# Side-chain swaps in a minibinder against a Bacteroidales heptose kinase

The target was D-beta-D-heptose 7-phosphate kinase/D-beta-D-heptose 1-phosphate adenosyltransferase from Bacteroidales, possibly just one domain of it.

Target sequence: MDLNFNSCKILIVGDVMLDKYYFGKVERISPEAPVPIVNIVTEESRLGGASNVANNITSLGGQATLCGAIGYDFFGKEIERMAHRKGIKTDFVKTEQPTITKARIIGGRQQIVRIDYEQHLELSEKAREDIQTHLASLFQEFPTLVISDYGKGMISEELCSFLIKTAKSHGTRVIVDPKGQNWKKYAGADLITPNVKELGDIIGHPVKNNDQDIAMAALEIVHHYGLSALLVTRSEQGMSLISDQNILHLPTHSQEVFDVSGAGDTVVAALSLALTQGQDITEAMRIANVAAGIVVQKIGTATLSVEELNTNL

Starting minibinder, 67 residues: MELVPITIDEALEIDNPRQRRIAERIVELIQHSDAGDANFAFIIEDYSGREVMFQFKDGRLTAFEIR

Backbone model:
Amino acid sequence: MDLNFNSCKILIVGDVMLDKYYFGKVERISPEAPVPIVNIVTEESRLGGASNVANNITSLGGQATLCGAIGYDFFGKEIERMAHRKGIKTDFVKTEQPTITKARIIGGRQQIVRIDYEQHLELSEKAREDIQTHLASLFQEFPTLVISDYGKGMISEELCSFLIKTAKSHGTRVIVDPKGQNWKKYAGADLITPNVKELGDIIGHPVKNNDQDIAMAALEIVHHYGLSALLVTRSEQGMSLISDQNILHLPTHSQEVFDVSGAGDTVVAALSLALTQGQDITEAMRIANVAAGIVVQKIGTATLSVEELNTNL
Amino acid sequence: MELVPITIDEALEIDNPRQRRIAERIVELIQHSDAGDANFAFIIEDYSGREVMFQFKDGRLTAFEIR
Repeated sequence: MDLNFNSCKILIVGDVMLDKYYFGKVERISPEAPVPIVNIVTEESRLGGASNVANNITSLGGQATLCGAIGYDFFGKEIERMAHRKGIKTDFVKTEQPTITKARIIGGRQQIVRIDYEQHLELSEKAREDIQTHLASLFQEFPTLVISDYGKGMISEELCSFLIKTAKSHGTRVIVDPKGQNWKKYAGADLITPNVKELGDIIGHPVKNNDQDIAMAALEIVHHYGLSALLVTRSEQGMSLISDQNILHLPTHSQEVFDVSGAGDTVVAALSLALTQGQDITEAMRIANVAAGIVVQKIGTATLSVEELNTNL
Repeated sequence: MELVPITIDEALEIDNPRQRRIAERIVELIQHSDAGDANFAFIIEDYSGREVMFQFKDGRLTAFEIR
């Protein structure tokens, strides 16, 4: 395969996050209170949430523009710096609220604590209006919009409905990485990419991870919300495309399953690039399945290059 | 080992820019988040060998100079 995504332009709007790691050693117990003391040695930052989708897009050679909210804090500046190094074009709203950060303090091989530095995002009316006006001016440049919803407040019902309505008026394809139980706001999206757990959340009960139960649940959602299609990511069972016209189940491309953190972001990125390039949905699904198979073989949250993808197609 | 209580601001006066940045970021995280029931401490050492300890216990962040 000889894929090249260099001309693919994708707009990503979503919950922007930083994954932060502080590594050290536990060598002492405090004499004042018997708690572990971590001797911090190094730190590491990774792009999270919508930022990781954008990171996957640029790693595959595409052009990503990322819209979300960051605070006036150190973590917001770090996201901007990292995005710049990764070739991601950023279009952030600055707010008084903290930059969403998942910070882990690790002693040796053990996570000592995870600190969730976050508030549910609440934009002022002016900020929301400014974002909507600005994003409306961009849709002519972008054949594809990705809505990356992590439930942190950027993808409000009002903004989500505005984005989808405006994208449709410009012929822009809308792909949604969904969260929670309010899928009414996603009405009009061309494709929604839940995992099995997220499918269960919207249905209201766990869904068994087999072809029949996945297809039945997904069809019910397609009909209930008037959606065009769902692409359900199924971990070790692969993925399933479900619409009124087509039900397709693909097994995983890899037999080895390592840390699957961020594999969903890779699926969304590869799928979006393939569709933007003009591949049909079935071929885009196959490309995304191969991309996910490569990433799950890597340790930690990872991305892939288009060269790695082409070698495996 | 003797722990001498100091203010957070005094503890953040760290003569090592990299270590100061790490301490400031962790303190910011703790002060503006819900760190839950975790009890832990971390130590930062500057270029002069001065050691400061930040301790989060029972929902309270305190700092000490280690002498």

The site had two main parts. The binder's second helix lay on a largely hydrophobic patch that included target Tyr22, Phe74, Phe75 and Tyr117, with Lys20, Glu43 and Glu78 nearby. The binder's second strand paired with the target backbone around Pro36 to Val38, while its third strand and N-terminus met a neighboring loop.

All structures and binding effects here are computed estimates that experiments would have to confirm.

## 1. N39E

The N39E mutant was predicted to bind about as strongly as the starting design. Binder Asn39, in a loop, only grazed target Val35 and Pro36, and glutamate grazed Val35 alone. A hydrogen bond from binder Glu28 to target Tyr117 also disappeared, at no evident cost. The starting design remained the current lead.

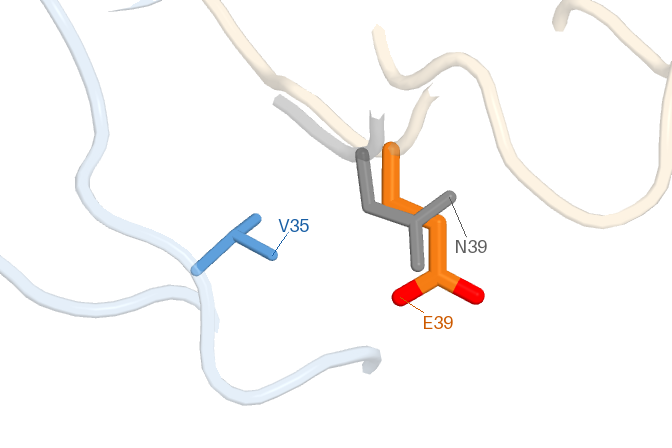
N39E beside target Val35, with the old side chain gray, the new one orange and the target's residues blue. Here and below, any dashes link polar atoms that lie close in one sampled model; some don't hold up in repeat predictions, and the text doesn't count them.

## 2. S33G

Next came S33G, which helped predicted binding greatly. Binder Ser33, in the loop after the second helix, had rested against target Tyr117, whereas glycine only brushed Ile115, Asp116 and Tyr117. However, binder Asp34 gained a backbone hydrogen bond to target Asp116, and binder Phe40 reached target Ile112.

Glycine can adopt backbone angles that strain other residues, so it may have let the loop settle against the target strand. This mutant became the current lead.

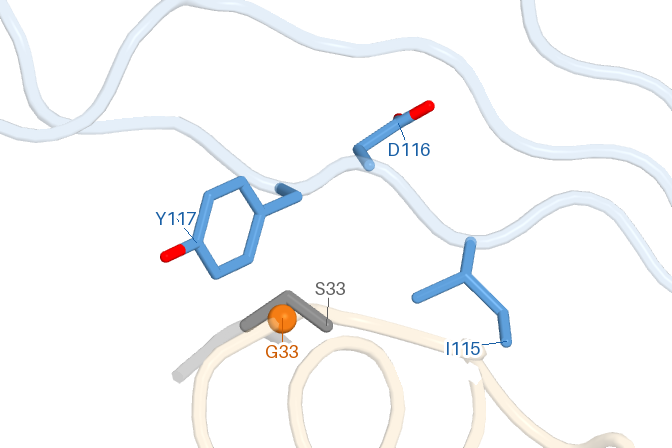
S33G with target Ile115, Asp116 and Tyr117.

## 3. A41S

The computed affinity of A41S came out far behind the current lead. In the binder's second strand, both alanine and serine formed backbone hydrogen bonds with target Pro36 and Val38 and touched Ile37, so the contacts did not explain the drop. One possibility is that the hydroxyl gave up water without finding a new partner.

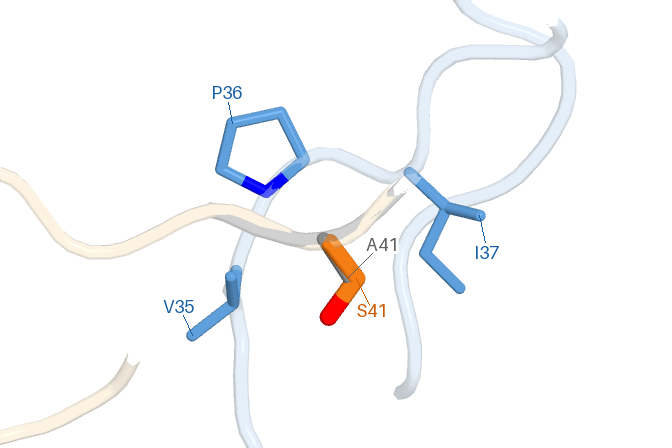
A41S with target Val35, Pro36 and Ile37.

## 4. I43F

With I43F, the modelled complex seemed much more loosely bound. Phenylalanine kept this second-strand position's contact with target Ile37 and its backbone bond to Val38, and even reached target Asn39. Elsewhere, binder Ile22 came away from target Glu43, and binder Glu28 from target Tyr117. The larger ring may have shifted the binder enough to disturb the helix.

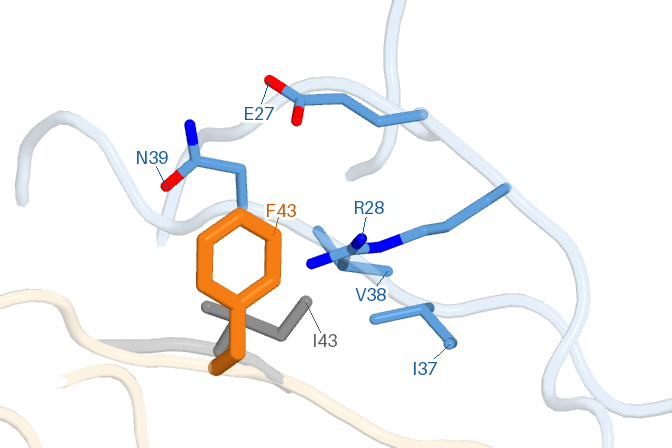
I43F with target Glu27, Arg28, Ile37, Val38 and Asn39.

## 5. H32N

H32N made predicted binding weaker. Binder His32, at the end of the second helix, leaned on target Tyr117, and asparagine did too. Since the contact survived, the cause was uncertain, though histidine's ring probably offered the tyrosine a broader surface than a small amide could.

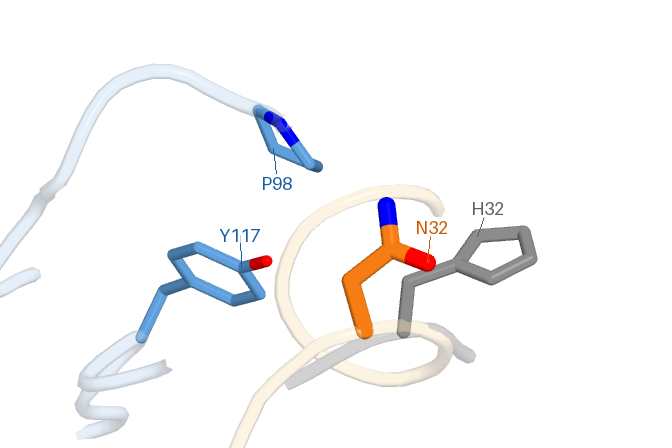
H32N with target Pro98 and Tyr117.

## 6. F40K

The binder was changed by F40K, and a large predicted impairment followed. Binder Phe40, in the second strand, had nestled among target Ile105, Ile112 and Val113. The lysine mutant could not be placed reliably on the target, so its contacts were unknown. Burying a charge among those aliphatic side chains would likely be costly.

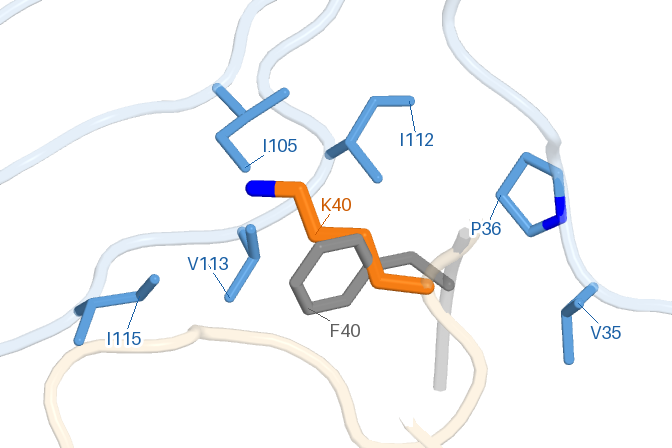
F40K laid onto the earlier design's pose, with target Val35, Pro36, Ile105, Ile112, Val113 and Ile115.

## 7. Q19K

The Q19K mutant was predicted to bind more strongly. Binder Gln19, in the second helix, had just skimmed target Ile40, and lysine found no lasting partner. Binder Phe42 did gain contact with target Val38, so the benefit may have been indirect, but the lysine's own contacts did not account for it. The swap was carried forward.

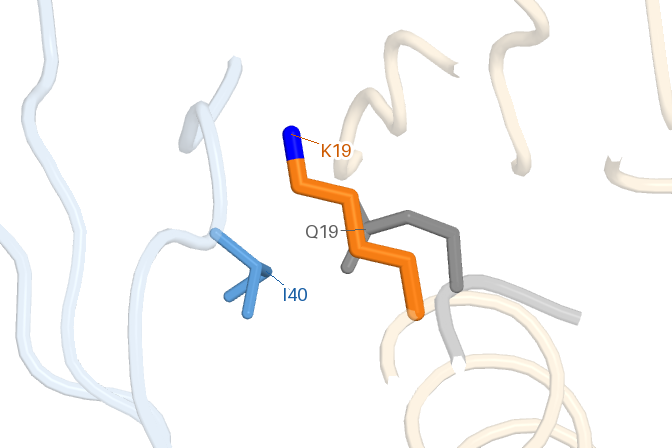
Q19K with target Ile40.

## 8. R25E

The charge reversal R25E helped binding in the model. Binder Arg25, in the second helix, had touched target Phe74 and formed a salt bridge with Glu43, but sat near the positive Lys20. Glutamate formed a salt bridge with Lys20, made a hydrogen bond to target Tyr22 and lay against both Phe74 and Phe75. Binder Glu24 also picked up Phe74.

These gains apparently outweighed the new repulsion from target Glu43 and Glu78, and the mutant became the current lead.

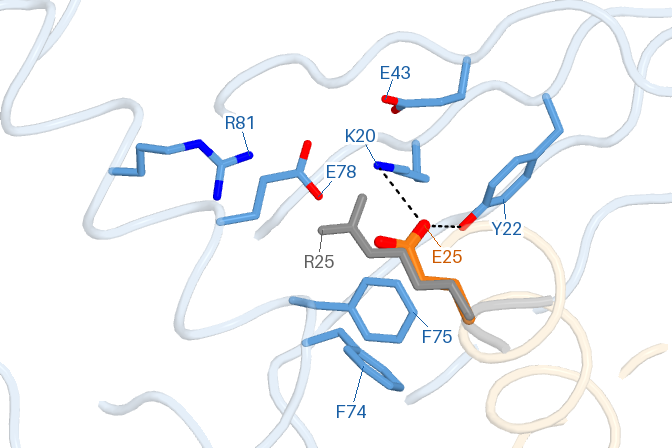
R25E with target Lys20, Tyr22, Glu43, Phe74, Phe75, Glu78 and Arg81.

## 9. Q55E

The predicted affinity of Q55E came out roughly even with the current lead. Binder Gln55, in the third strand, had hydrogen-bonded to target Ser30, while glutamate merely brushed Ala33 and Val35. The binder's N-terminus also lost contacts with target Pro31 and Ile37. These interactions seemed to matter little, and the swap was not kept.

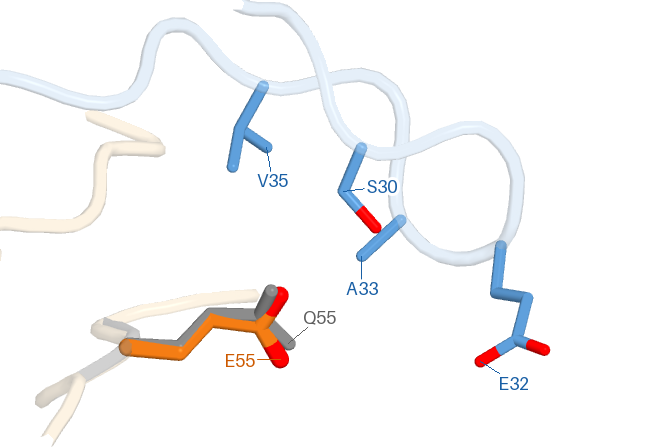
Q55E with target Ser30, Glu32, Ala33 and Val35.

## 10. E25L

With E25L, the computed complex seemed far more loosely bound. Leucine still covered target Phe74 and Phe75, but the salt bridge to Lys20 and the hydrogen bond to Tyr22 were gone, as was binder Glu24's contact with Phe74. Taken with the arginine result, this suggested that the position needed those polar partners and that hydrophobic contact alone was a poor substitute.

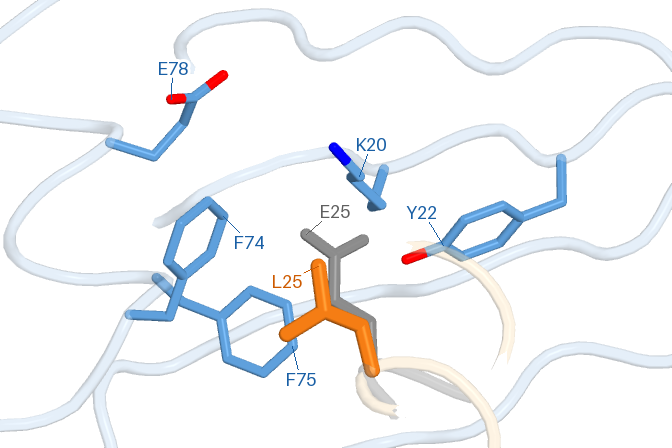
E25L with target Lys20, Tyr22, Phe74, Phe75 and Glu78.

## 11. E13N

E13N made no real difference to expected binding. Neither residue at this binder loop position held any steady contact with the target, which probably explained why removing the charge mattered so little. Glu13 stayed.

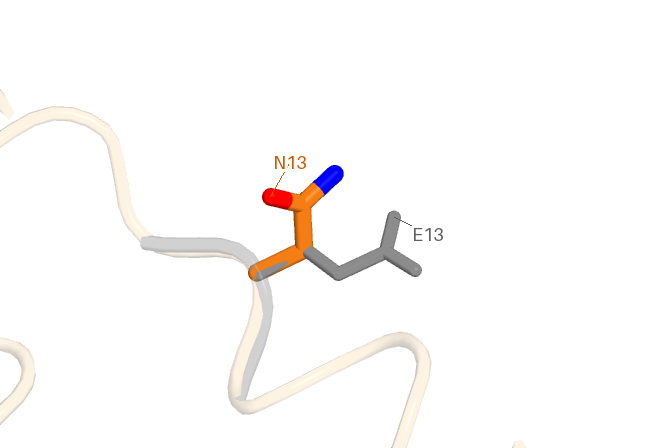
E13N, with no target residue close enough to draw.

## 12. E24D

The binder was changed by E24D, with essentially no net effect predicted. Glutamate and aspartate both touched target Phe74 from the second helix, so the shorter side chain preserved both charge and contact. The current lead was unchanged.

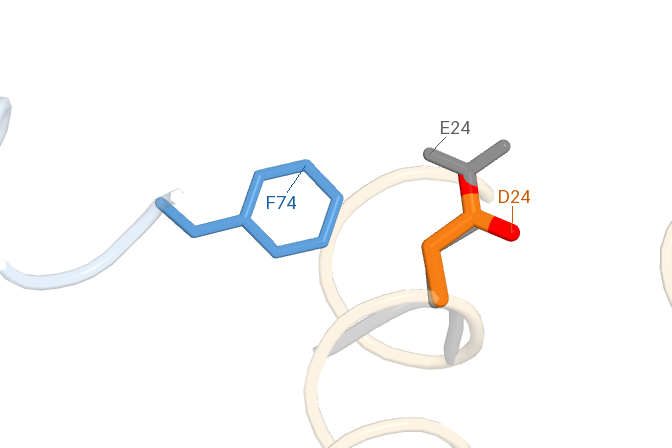
E24D with target Phe74.

## 13. I26L+E51R

The I26L+E51R mutant was predicted to bind more strongly. In the second helix, binder Ile26 had contacted target Tyr22 and Ile40, and the differently branched leucine kept Tyr22 while exchanging Ile40 for Ile105. In the third strand, binder Glu51's salt bridge to target Arg28 gave way to one between Arg51 and target Glu27. Binder Met1 moved from target Arg28, Pro31 and Ile37 to Ile29.

Either the repacking or the new charge pair could have been responsible, since neither swap was tried alone. Both were carried forward.

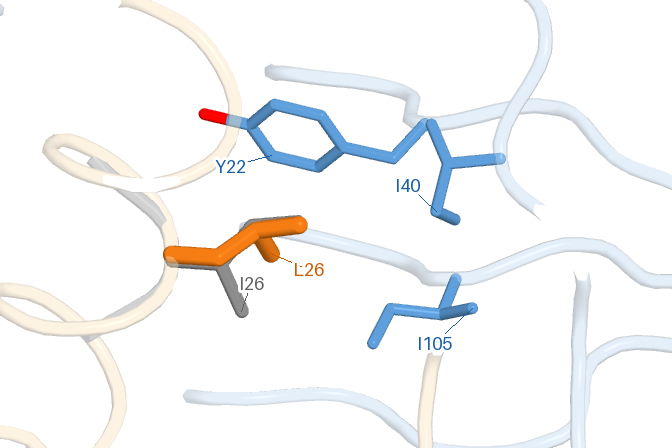
I26L with target Tyr22, Ile40 and Ile105.

## 14. N39Q

As for N39Q, it hardly changed predicted binding. Binder Asn39 by now rested on target Val35, and the longer amide of glutamine did the same. Asparagine was retained.

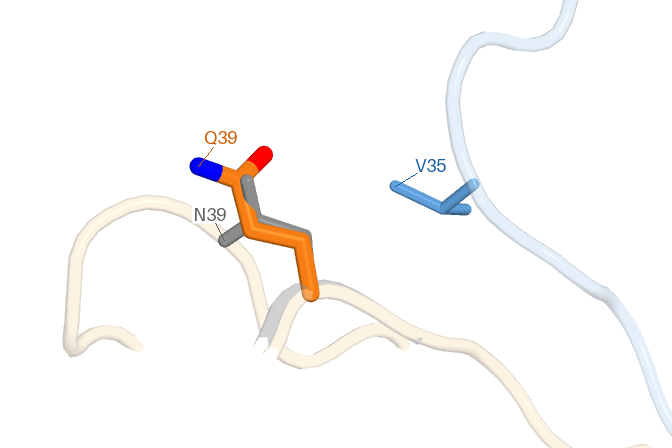
N39Q with target Val35.

## 15. F40Y+A41F

The modelled affinity of F40Y+A41F came out behind the current lead. Binder Tyr40 kept target Val113 but traded Ile105 for Ile115. Binder Phe41 added target Val35 and held on to Ile37 and Val38, yet lost the backbone hydrogen bond to Pro36. Binder Ala38 also left target Val113. Extra bulk may have pried at the strand pairing, although the loss could not be assigned to either swap alone.

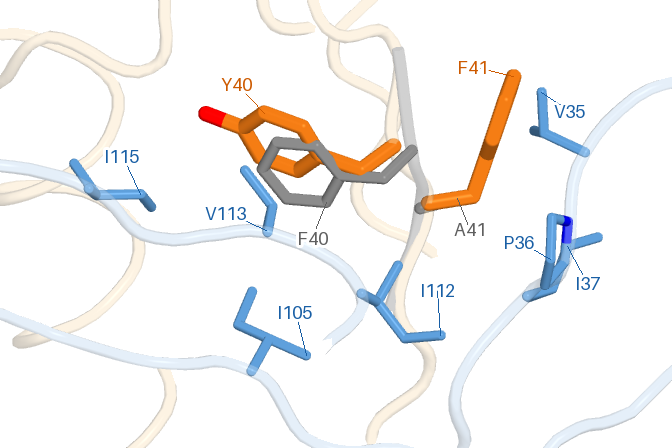
F40Y+A41F with target Val35, Pro36, Ile37, Ile105, Ile112, Val113 and Ile115.

## 16. N39S

With N39S, the predicted complex seemed about as tightly bound as the current lead. Serine touched target Val35 just as asparagine had, and was not kept. Like the glutamate and glutamine mutants, it pointed to a tolerant loop position.

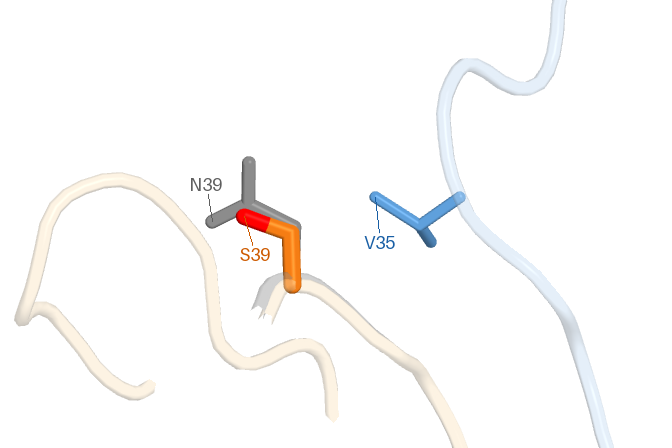
N39S with target Val35.

## The final design and what this target wants

The best design carried Q19K+R25E+I26L+S33G+E51R. It was predicted to bind far better than the start, with a confidently modelled interface.

Final sequence: MELVPITIDEALEIDNPRKRRIAEELVELIQHGDAGDANFAFIIEDYSGRRVMFQFKDGRLTAFEIR

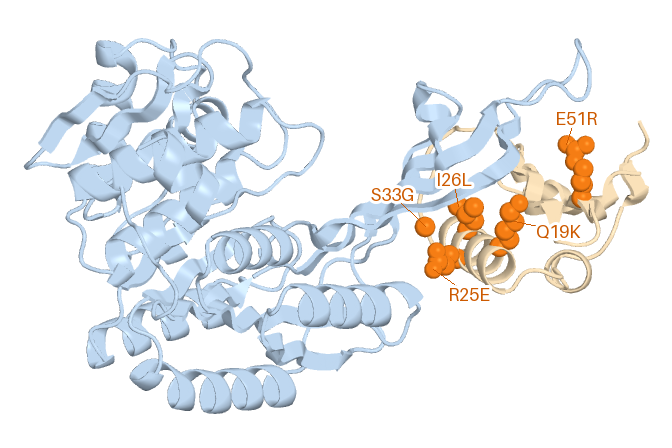
The whole final complex, with the target pale blue, the binder pale orange and side chains that differ from the start as orange spheres.

The predictions favored a binder strand paired with the target backbone from Pro36 to Ile40. On that strand, they preferred hydrophobic Phe40 against target Ile105 and Val113, with small, nonpolar Ala41 and branched Ile43 against target Ile37. Added charge, polarity or bulk in this stretch fared poorly.

On the binder's helix, they favored Glu25 over arginine or leucine as a partner for target Lys20 and Tyr22, and His32 over asparagine beside target Tyr117. Binder Leu29 sat in the hydrophobic patch but was never varied. Binder Leu26 and Arg51 were favored as a pair, and Lys19 for less obvious reasons.

After the helix, the models preferred Gly33, probably because it let binder Asp34 bond to the backbone of target Asp116. Binder positions 13, 24, 39 and 55 tolerated the swaps tried, making them the likeliest places to vary without losing predicted affinity.